The target was the uncharacterized protein YkoP from Bacillus subtilis.

Target sequence: MKTCFLSIWRVVDPIYFFFSRLSLIDNDQKSVFRVRLTKYKGHHVVLSDGTHIRKNDVLVKIHLHNIKLIRELQSIESAVRKGIIIYQKVYQSMPLLLDYINNHKKSEKIKGIIGITMLDKGVERLGFDVITPVNPFYRCFKKVSHVPILYLTSKPVSLRHLPNSSYLFISKEKLQKTYQKKD

Starting minibinder sequence: SISLPEIAAAFVEDRIEAEGLDGLSKETKDTWKEAGRLLAKEVLERDLNLEEVEDVLRELVKAYGLKVSEQGIKVIVNAFKELVGFFKLFQD

Co-folded model of the target and the binder:
């Protein structure tokens, strides 16, 4: 399934090769993350360790490698069992994120990691700060009762799933403090 | 690295805090976390679904003589519900 699609694309498509180099830490290791450097465009946030994340700060944006996870867990039916195993895989991938940052050419510029998720609990124990975006424009829309239709149609299809969507942040320093090798 | 049963204990601990139960004795918290570890082992061995978790937890609490109140049962089950939520969010 996934292996077949990836094998075909890797042979015939230079765009896949370029994308693979930019998006993956290590496809053959136990990392569950796809990563990309990005410039932060959101509101100023202050993390729990006092780190300030400001507009245009350089962050590593993370995404879960869902296809890899689906394949590895396909024999398991229990959602509870899958949840436990996925959490362990994420935990095991955190030192790999630190390695990625420390070995990157732009290591000195990278302030930390950002992700976008609807996770509830557990991520704070991994070291992340969970920050729900303030949306005062939404509160205004509820009170005004009229919003341009064009503006509303630009919203993501999964809006019903996003009322609790949040940003995940961890500073480079906190990542080092939490996951630095003891040797 | 963190073991799979220890992940369950961590979620139980987080659930205790989320329910405002920080005032529980260390012994009570440790007992609830141990029950969570035992339940996680059964989930992993038997591929238990969420509907089976409470009954199996009650069996484990009885079999091991653990002092877990009805509130403790609810807290532990809710911690395991959070693990399901964690997985479902990653599917999108």
């Amino acid at each position: 399934m996934k292996t077949c699609f990836l094998s075909i694309w890797r042979v015939v498509d230079p765009i896949y090769f370029f994308f693979s180099r930019l998006s993956l830490i290590d496809n053959d290791q136990k990392s569950v993350f796809r990563v990309r450097l990005t410039k932060y465009k959101g509101h100023h946030v202050v993390l729990s360790d006092g780190t300030h994340i400001r507009k245009n700060d350089v962050l590593v944006k993370i995404h879960l490698h869902n296809i890899k996870l689906i394949r590895e867990l396909q024999s398991i039916e229990s959602a509870v069992r899958k949840g436990i195993i996925i959490y362990q895989k994420v935990y095991q991938s955190m030192p790999l994120l630190l390695d990625y940052i420390n070995n990157h050419k732009k290591s000195e510029k990278i302030k930390g990691i950002i992700g976008i998720t609807m996770l509830d609990k557990g991520v704070e124990r991994l070291g992340f700060d969970v920050i729900t975006p303030v949306n005062p424009f939404y509160r205004c829309f509820k009170k005004v009762s009229h919003v341009p239709i064009l503006y509303l149609t630009s919203k993501p299809v999964s809006l019903r799933h996003l009322p609790n969507s949040s940003y995940l942040f961890i500073s480079k320093e906190k990542l080092q403090k939490t996951y630095q090798k003891k040797d | 690295s963190i073991s799979l049963p220890e992940i369950a204990a961590a979620f139980v601990e987080d659930r205790i805090e989320a329910e405002g139960l920080d005032g529980l004795s260390k012994e009570t918290k440790d007992t609830w976390k141990e029950a969570g570890r035992l339940l996680a082992k059964e989930v992993l061995e038997r591929d238990l679904n969420l509907e089976e978790v409470e009954d199996v937890l009650r069996e484990l609490v009885k079999a091991y003589g653990l002092k877990v109140s009805e509130q403790g049962i609810k807290v532990i089950v809710n911690a395991f519900k959070e693990l399901v939520g964690f997985f479902k969010l990653f599917q999108d």

All structures here were modelled, and each outcome is a prediction drawn from those models, not a measurement.

## Trial 1: Position 47

Asp47→Glu, in a binder loop, was predicted to be very harmful. Aspartate had hydrogen-bonded to the backbone of target Glu77 and Ser78 and formed a salt bridge with target Arg81. Glutamate kept the bridge but lost the Ser78 bond. Since the charge was unchanged, its extra length probably fitted this target loop poorly. The starting design remained the current lead.

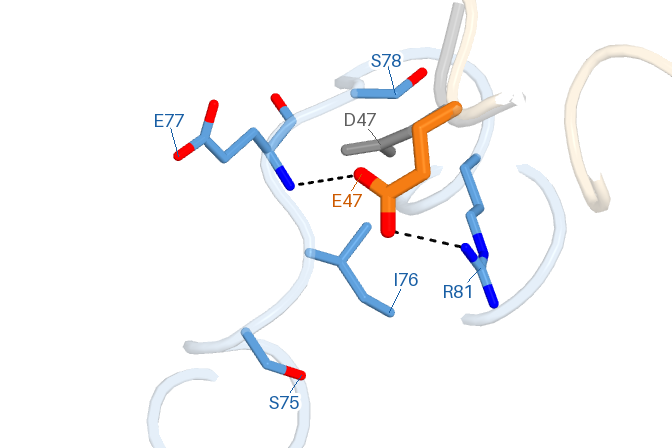
Asp47→Glu, with the old side chain in gray, the new one in orange, and target residues including Glu77, Ser78 and Arg81 in blue. Here and below, any dashes link polar atoms that lie close in one sampled model; the text goes by what most predictions agree on, which may be fewer bonds.

## Trial 2: Position 43

Val43→Asn, in the binder's second helix, was predicted to be very harmful and was dropped. Valine had rested against target Val80 and Arg81, whereas the mutant could not be placed reliably. A polar amide is plausibly a poor partner for the nonpolar surface that valine covered.

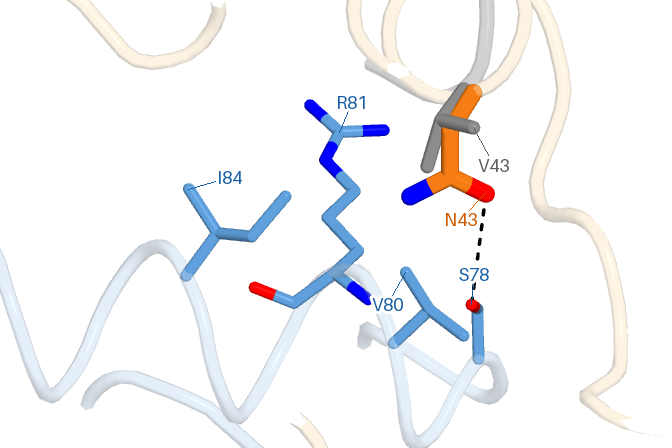
Val43→Asn with target Ser78, Val80, Arg81 and Ile84.

## Trial 3: Position 1

The prediction for Ser1→Tyr was neutral, leaving the current lead in place. Serine, at the binder's N-terminus, had made no consistent contact, and tyrosine only grazed target Gln88 and Gln92. The ring probably buried too little surface to matter.

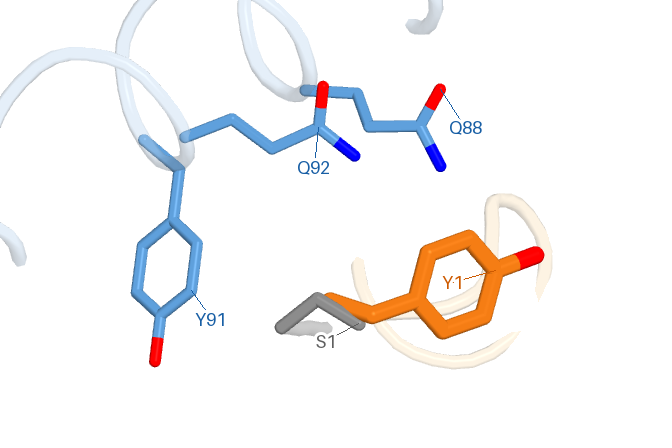
Ser1→Tyr with target Gln88, Tyr91 and Gln92.

## Trial 4: Positions 7, 87 and 89

Ile7→His + Phe87→Asp + Leu89→Ile was predicted to be harmful and was not kept. In the binder's first helix, His7 touched target Tyr91 in place of Ile84. In the fourth, Phe87 had covered target Ala79, Lys82 and Ile86, a patch that aspartate hardly reached. Ile89 kept target Leu119 and added Leu64, Val123 and a backbone hydrogen bond to Thr117. Lost nonpolar packing may have outweighed these gains, but no single mutation could be blamed.

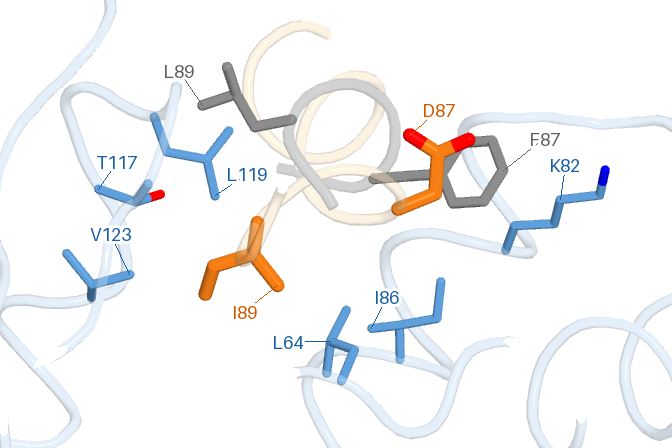
Leu89→Ile and Phe87→Asp with target Leu64, Lys82, Ile86 and Leu119, the old binder overlaid on the new pose.

## Trial 5: Positions 43, 84 and 86

Together, Val43→Trp + Val84→Trp + Phe86→Arg were predicted to be very harmful, and the current lead stood. Both valines had touched target Val80, while binder Phe86 had lain against target Ile86, Tyr87 and Val123. The mutant had no dependable pose. The tryptophans may have crowded the interface, or arginine may have brought charge onto a nonpolar patch.

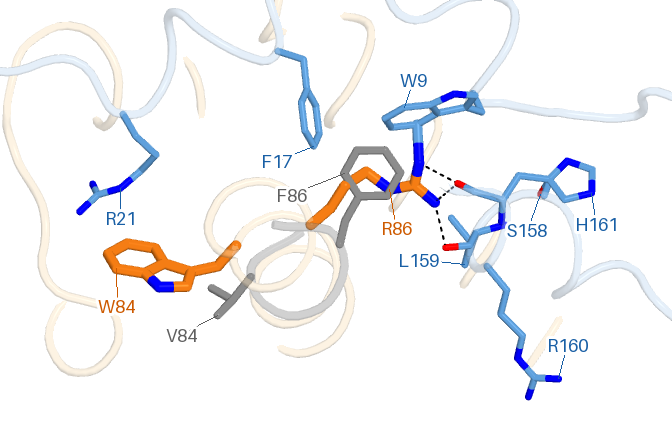
Phe86→Arg and Val84→Trp with target Trp9, Phe17, Arg21 and Arg160, the old binder overlaid on the new pose.

## Trial 6: Position 7

Ile7→Tyr came out as very harmful in the prediction and was discarded. Isoleucine had sat among target Ile84, Tyr87 and Gln88. Tyrosine left Ile84, reached Tyr91 and hydrogen-bonded to Gln92. The pose shifted, and binder Ile2 lost its hold on target Gln88 and Tyr91. Accommodating the large ring apparently cost more than the new hydrogen bond returned.

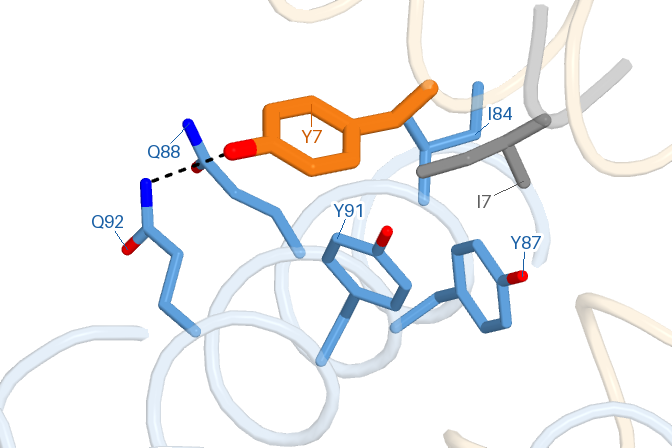
Ile7→Tyr with target Ile84, Tyr87, Gln88, Tyr91 and Gln92.

## Trial 7: Positions 49, 84 and 90

Asn49→Lys + Val84→Glu + Phe90→Ile was predicted to be helpful, and all three mutations entered the current lead. Loop residue Lys49, like the asparagine, only brushed target Ser78 and Val80. In the fourth helix, Glu84 kept valine's contacts with target Ala79 and Val80.

Position 90 changed most. Phenylalanine had touched target Leu64, Ile86 and Val90, while isoleucine kept Ile86, met Asn66, Leu69 and Ile70, and hydrogen-bonded through its backbone to Asn66. Binder Phe86 also settled against target Gly83. This repacking may have contributed, but the benefit could be assigned only to the set.

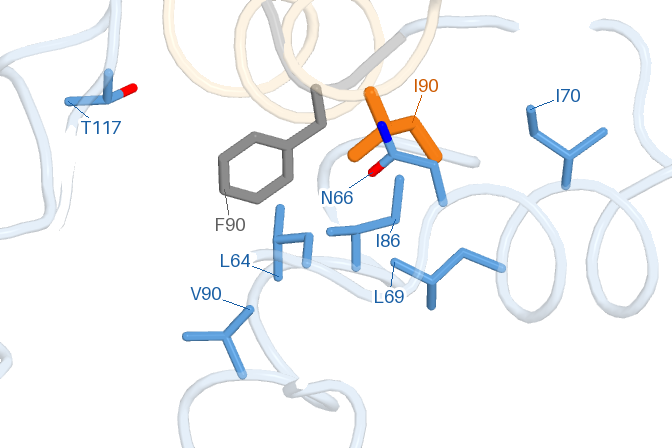
Phe90→Ile with target Leu64, Asn66, Leu69, Ile70, Ile86 and Val90.

## Trial 8: Position 7

A harmful effect was predicted for Ile7→Asn, so isoleucine stayed. Asparagine still touched target Tyr87 and Gln88 but not Ile84, and farther along the helix binder Ala10 and Glu13 lost contacts with target Arg125. Alongside the histidine and tyrosine variants, this suggested that a medium-sized aliphatic side chain seated the first helix best.

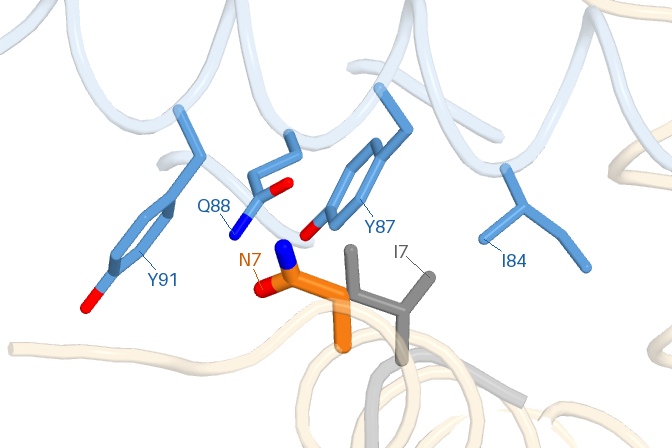
Ile7→Asn with target Ile84, Tyr87, Gln88 and Tyr91.

## Trial 9: Position 2

Ile2→Met was predicted to be slightly helpful and joined the current lead. In the binder's N-terminal loop, both residues leaned on target Tyr91 and made a backbone hydrogen bond to target Gln88. Flexible methionine may have fitted the ring more comfortably, though the unchanged contacts did not explain the gain.

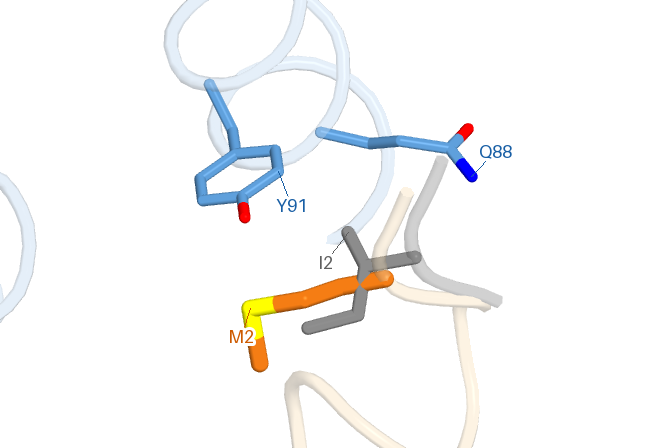
Ile2→Met with target Gln88 and Tyr91.

## Trial 10: Positions 47, 82 and 87

Asp47→Gly + Glu82→Asp + Phe87→Tyr was predicted to be harmless but offered no advance and was not kept. Gly47 gave up aspartate's hydrogen bonds and its salt bridge to target Arg81. Asp82 stayed against target Lys121, and Tyr87 preserved the ring's packing while adding a hydrogen bond to target Lys82. Either the accompanying mutations offset a loss, or position 47 tolerated losing its side chain better than lengthening it.

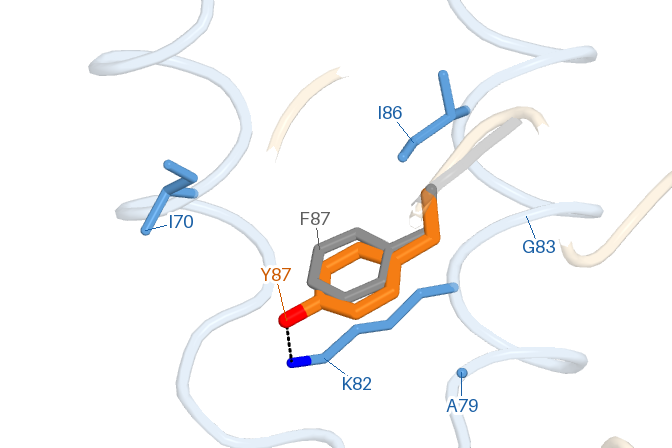
Phe87→Tyr with target Ala79, Lys82 and Ile86.

## Trial 11: Positions 11, 89 and 91

Little change was predicted for Phe11→Trp + Leu89→Ser + Gln91→Met, and the current lead stood. In the first helix, Trp11 met the same target residues as phenylalanine: Tyr87, Lys121 and Gly122. In the fourth, Ser89 kept target Leu119 but lost Met118, while Met91 reached target Ile70 where glutamine had had no stable partner. Small gains and losses may have cancelled.

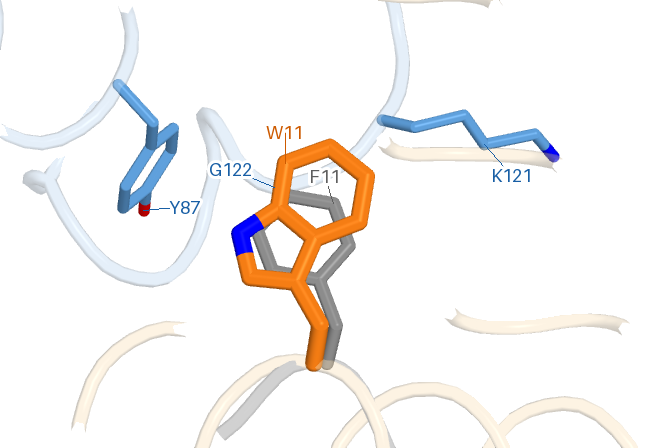
Phe11→Trp with target Tyr87, Lys121 and Gly122.

## Trial 12: Position 80

Phe80→Met, in the binder's fourth helix, was predicted to be harmless, with no gain to carry forward. Both side chains lay against target Val80, suggesting that this nonpolar contact did not require an aromatic ring.

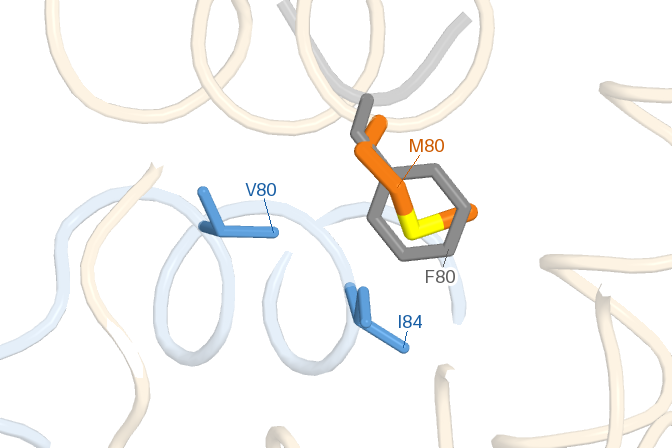
Phe80→Met with target Val80 and Ile84.

## Trial 13: Position 87

On its own, Phe87→Tyr was predicted to be neutral and was not adopted. The ring still covered target Ala79, Lys82 and Ile86, now with a hydrogen bond to Lys82, while binder Leu44 lost its backbone bond to target Arg81. Surface hydrogen bonds compete with water, which may be why the new one brought no net benefit.

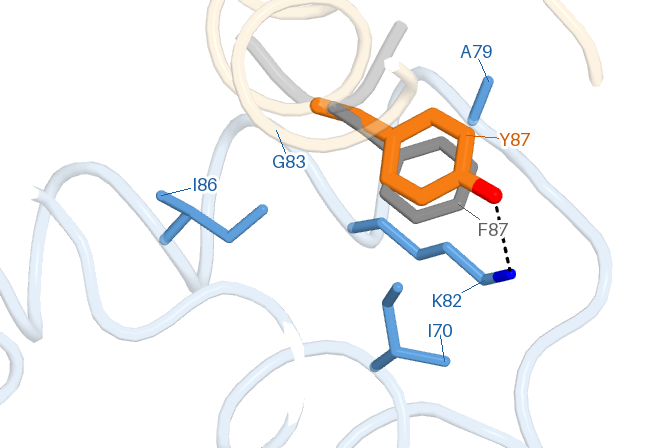
Phe87→Tyr with target Ile70, Ala79, Lys82, Gly83 and Ile86.

## Trial 14: Position 89

Leu89→Ser alone was harmless in the prediction, and the current lead was unchanged. Serine left target Met118 and Leu119 for target Lys2, and binder Asp92 gained backbone hydrogen bonding with target Thr3. The binder's C-terminal end seemed able to find alternative partners.

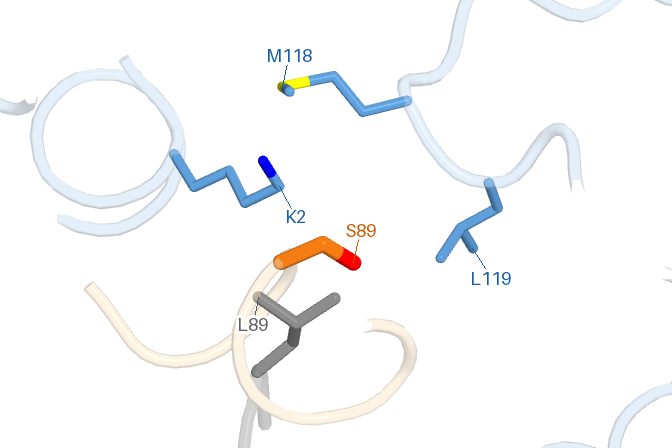
Leu89→Ser with target Lys2, Met118 and Leu119.

## Trial 15: Position 90

Ile90→Thr was predicted to make little difference and was set aside. Isoleucine had contacted target Asn66, Leu69 and Ile86. Threonine instead lay along target Ile116, Thr117 and Met118, hydrogen-bonding to the backbone of the first two. These polar contacts may have made up for the lost packing.

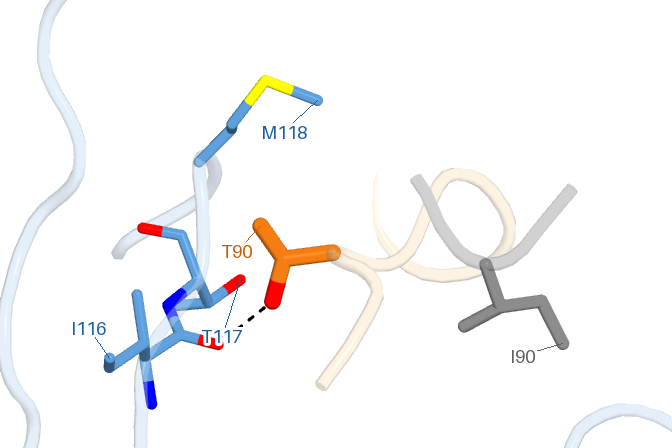
Ile90→Thr with target Ile116, Thr117 and Met118, the old binder overlaid on the new pose.

## Trial 16: Positions 1, 14 and 47

Ser1→Phe + Asp14→Tyr + Asp47→Arg was predicted to be very harmful and was rejected. In the current lead, Ser1 touched target Tyr91, while Asp14 and Asp47 formed salt bridges with target Arg125 and Arg81, respectively. No reliable pose emerged for the mutant. Removing both acids and placing a positive charge near Arg81 was a plausible cause, although the individual effects could not be separated.

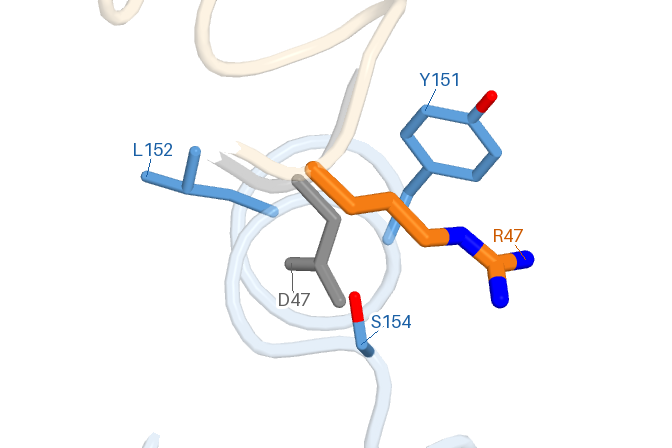
Asp47→Arg with target Tyr151, Leu152 and Ser154, the old binder overlaid on the new pose.

## Trial 17: Position 82

A slightly helpful effect was predicted for Glu82→Asp, which became part of the current lead. This fourth-helix residue rested against target Lys121 both before and after. The shorter acid has less flexibility to lose on binding, but the contacts themselves offered no explanation.

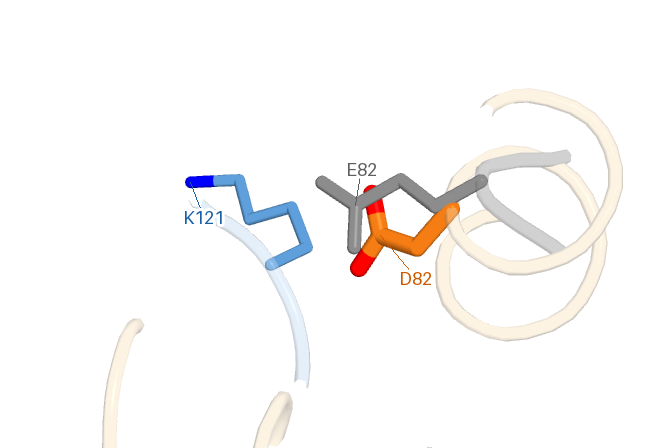
Glu82→Asp with target Lys121.

## Trial 18: Positions 4, 44 and 90

Leu4→Lys + Leu44→Glu + Ile90→Phe was predicted to be neutral overall and was not retained. In the first helix, Lys4 kept target Ile84 and Gln88 but lost Ile85. In the second, Glu44 replaced a backbone hydrogen bond to target Arg81 with a salt bridge. Phe90 covered much the same patch as isoleucine, losing target Ile70 but bonding through its backbone to Asn66. That was further reason not to credit Ile90 alone for trial 7.

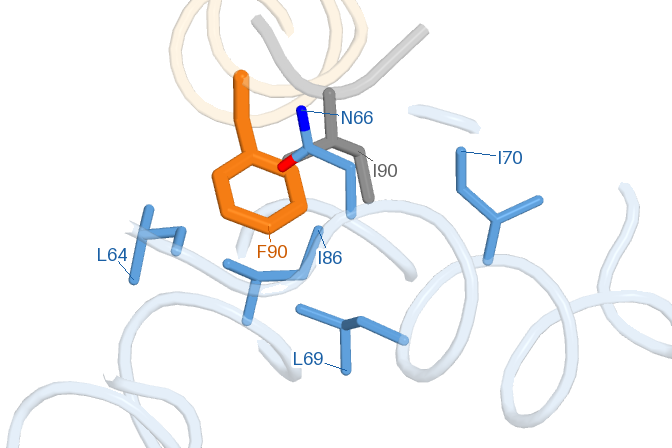
Ile90→Phe with target Leu64, Asn66, Leu69, Ile70 and Ile86.

## Trial 19: Position 4

Leu4→Pro was predicted to be harmless but did not displace the current lead. Leucine had touched target Ile84, Ile85 and Gln88, while proline kept only Ile84, which binder Leu44 now also reached. Proline is often tolerated near the start of a helix, which may have limited the cost.

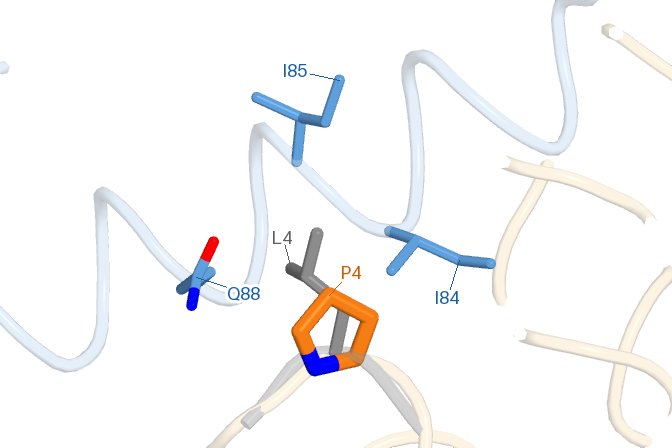
Leu4→Pro with target Ile84, Ile85 and Gln88.

## The resulting design

The best design was the one from trial 17, carrying Ile2→Met + Asn49→Lys + Glu82→Asp + Val84→Glu + Phe90→Ile. It was predicted to be far better than the starting design, and its interface was modelled with confidence.

Final sequence: SMSLPEIAAAFVEDRIEAEGLDGLSKETKDTWKEAGRLLAKEVLERDLKLEEVEDVLRELVKAYGLKVSEQGIKVIVNAFKDLEGFFKLIQD

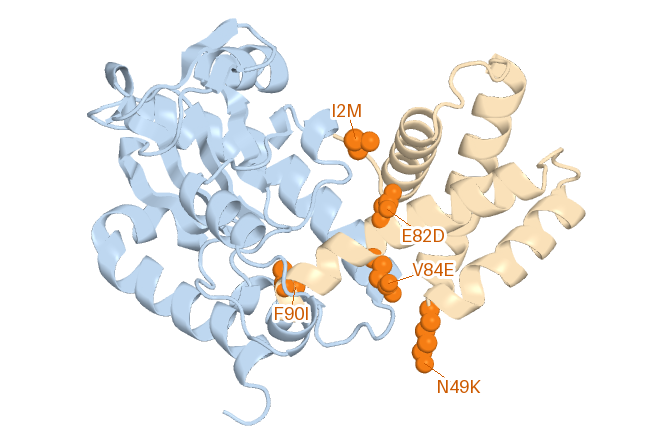
The whole final complex, with the target in pale blue, the binder in pale orange and side chains that differ from the start as orange spheres.

## What YkoP wants from a binder

The predictions favored nonpolar coverage of the target helix running from Ala79 to Tyr91. Binder Met2, Leu4, Ile7, Phe11, Val43, Leu50, Phe80, Leu83, Phe86 and Phe87 supplied it. The clearest preferences were for compact aliphatic side chains at positions 7 and 43. Position 87 accepted phenylalanine or tyrosine, and position 80 phenylalanine or methionine.

Around this core, the favored design set acids against the target's basic residues: binder Glu13 and Asp14 at Arg125, Asp47 at Arg81, and Asp82 at Lys121. Binder Asp47 also held the backbone of target Glu77 and Ser78, although glycine was tolerated there in one combination. On the binder, Met2 and Asp82 each gave a slight predicted benefit, while Lys49, Glu84 and Ile90 were supported only as a group. Positions 1, 4, 89 and 90 each accepted a quite different side chain.

The predictions argued against asparagine at binder position 7 or 43, tyrosine at 7 and glutamate at 47. Less certainly, because these came only in combinations, they disfavored tryptophan at 43 and 84, charge at 86 and 87, and replacing the acids at 14 and 47 with tyrosine and arginine. An extra hydrogen bond did not by itself signal a better design, especially when it came at the expense of existing packing.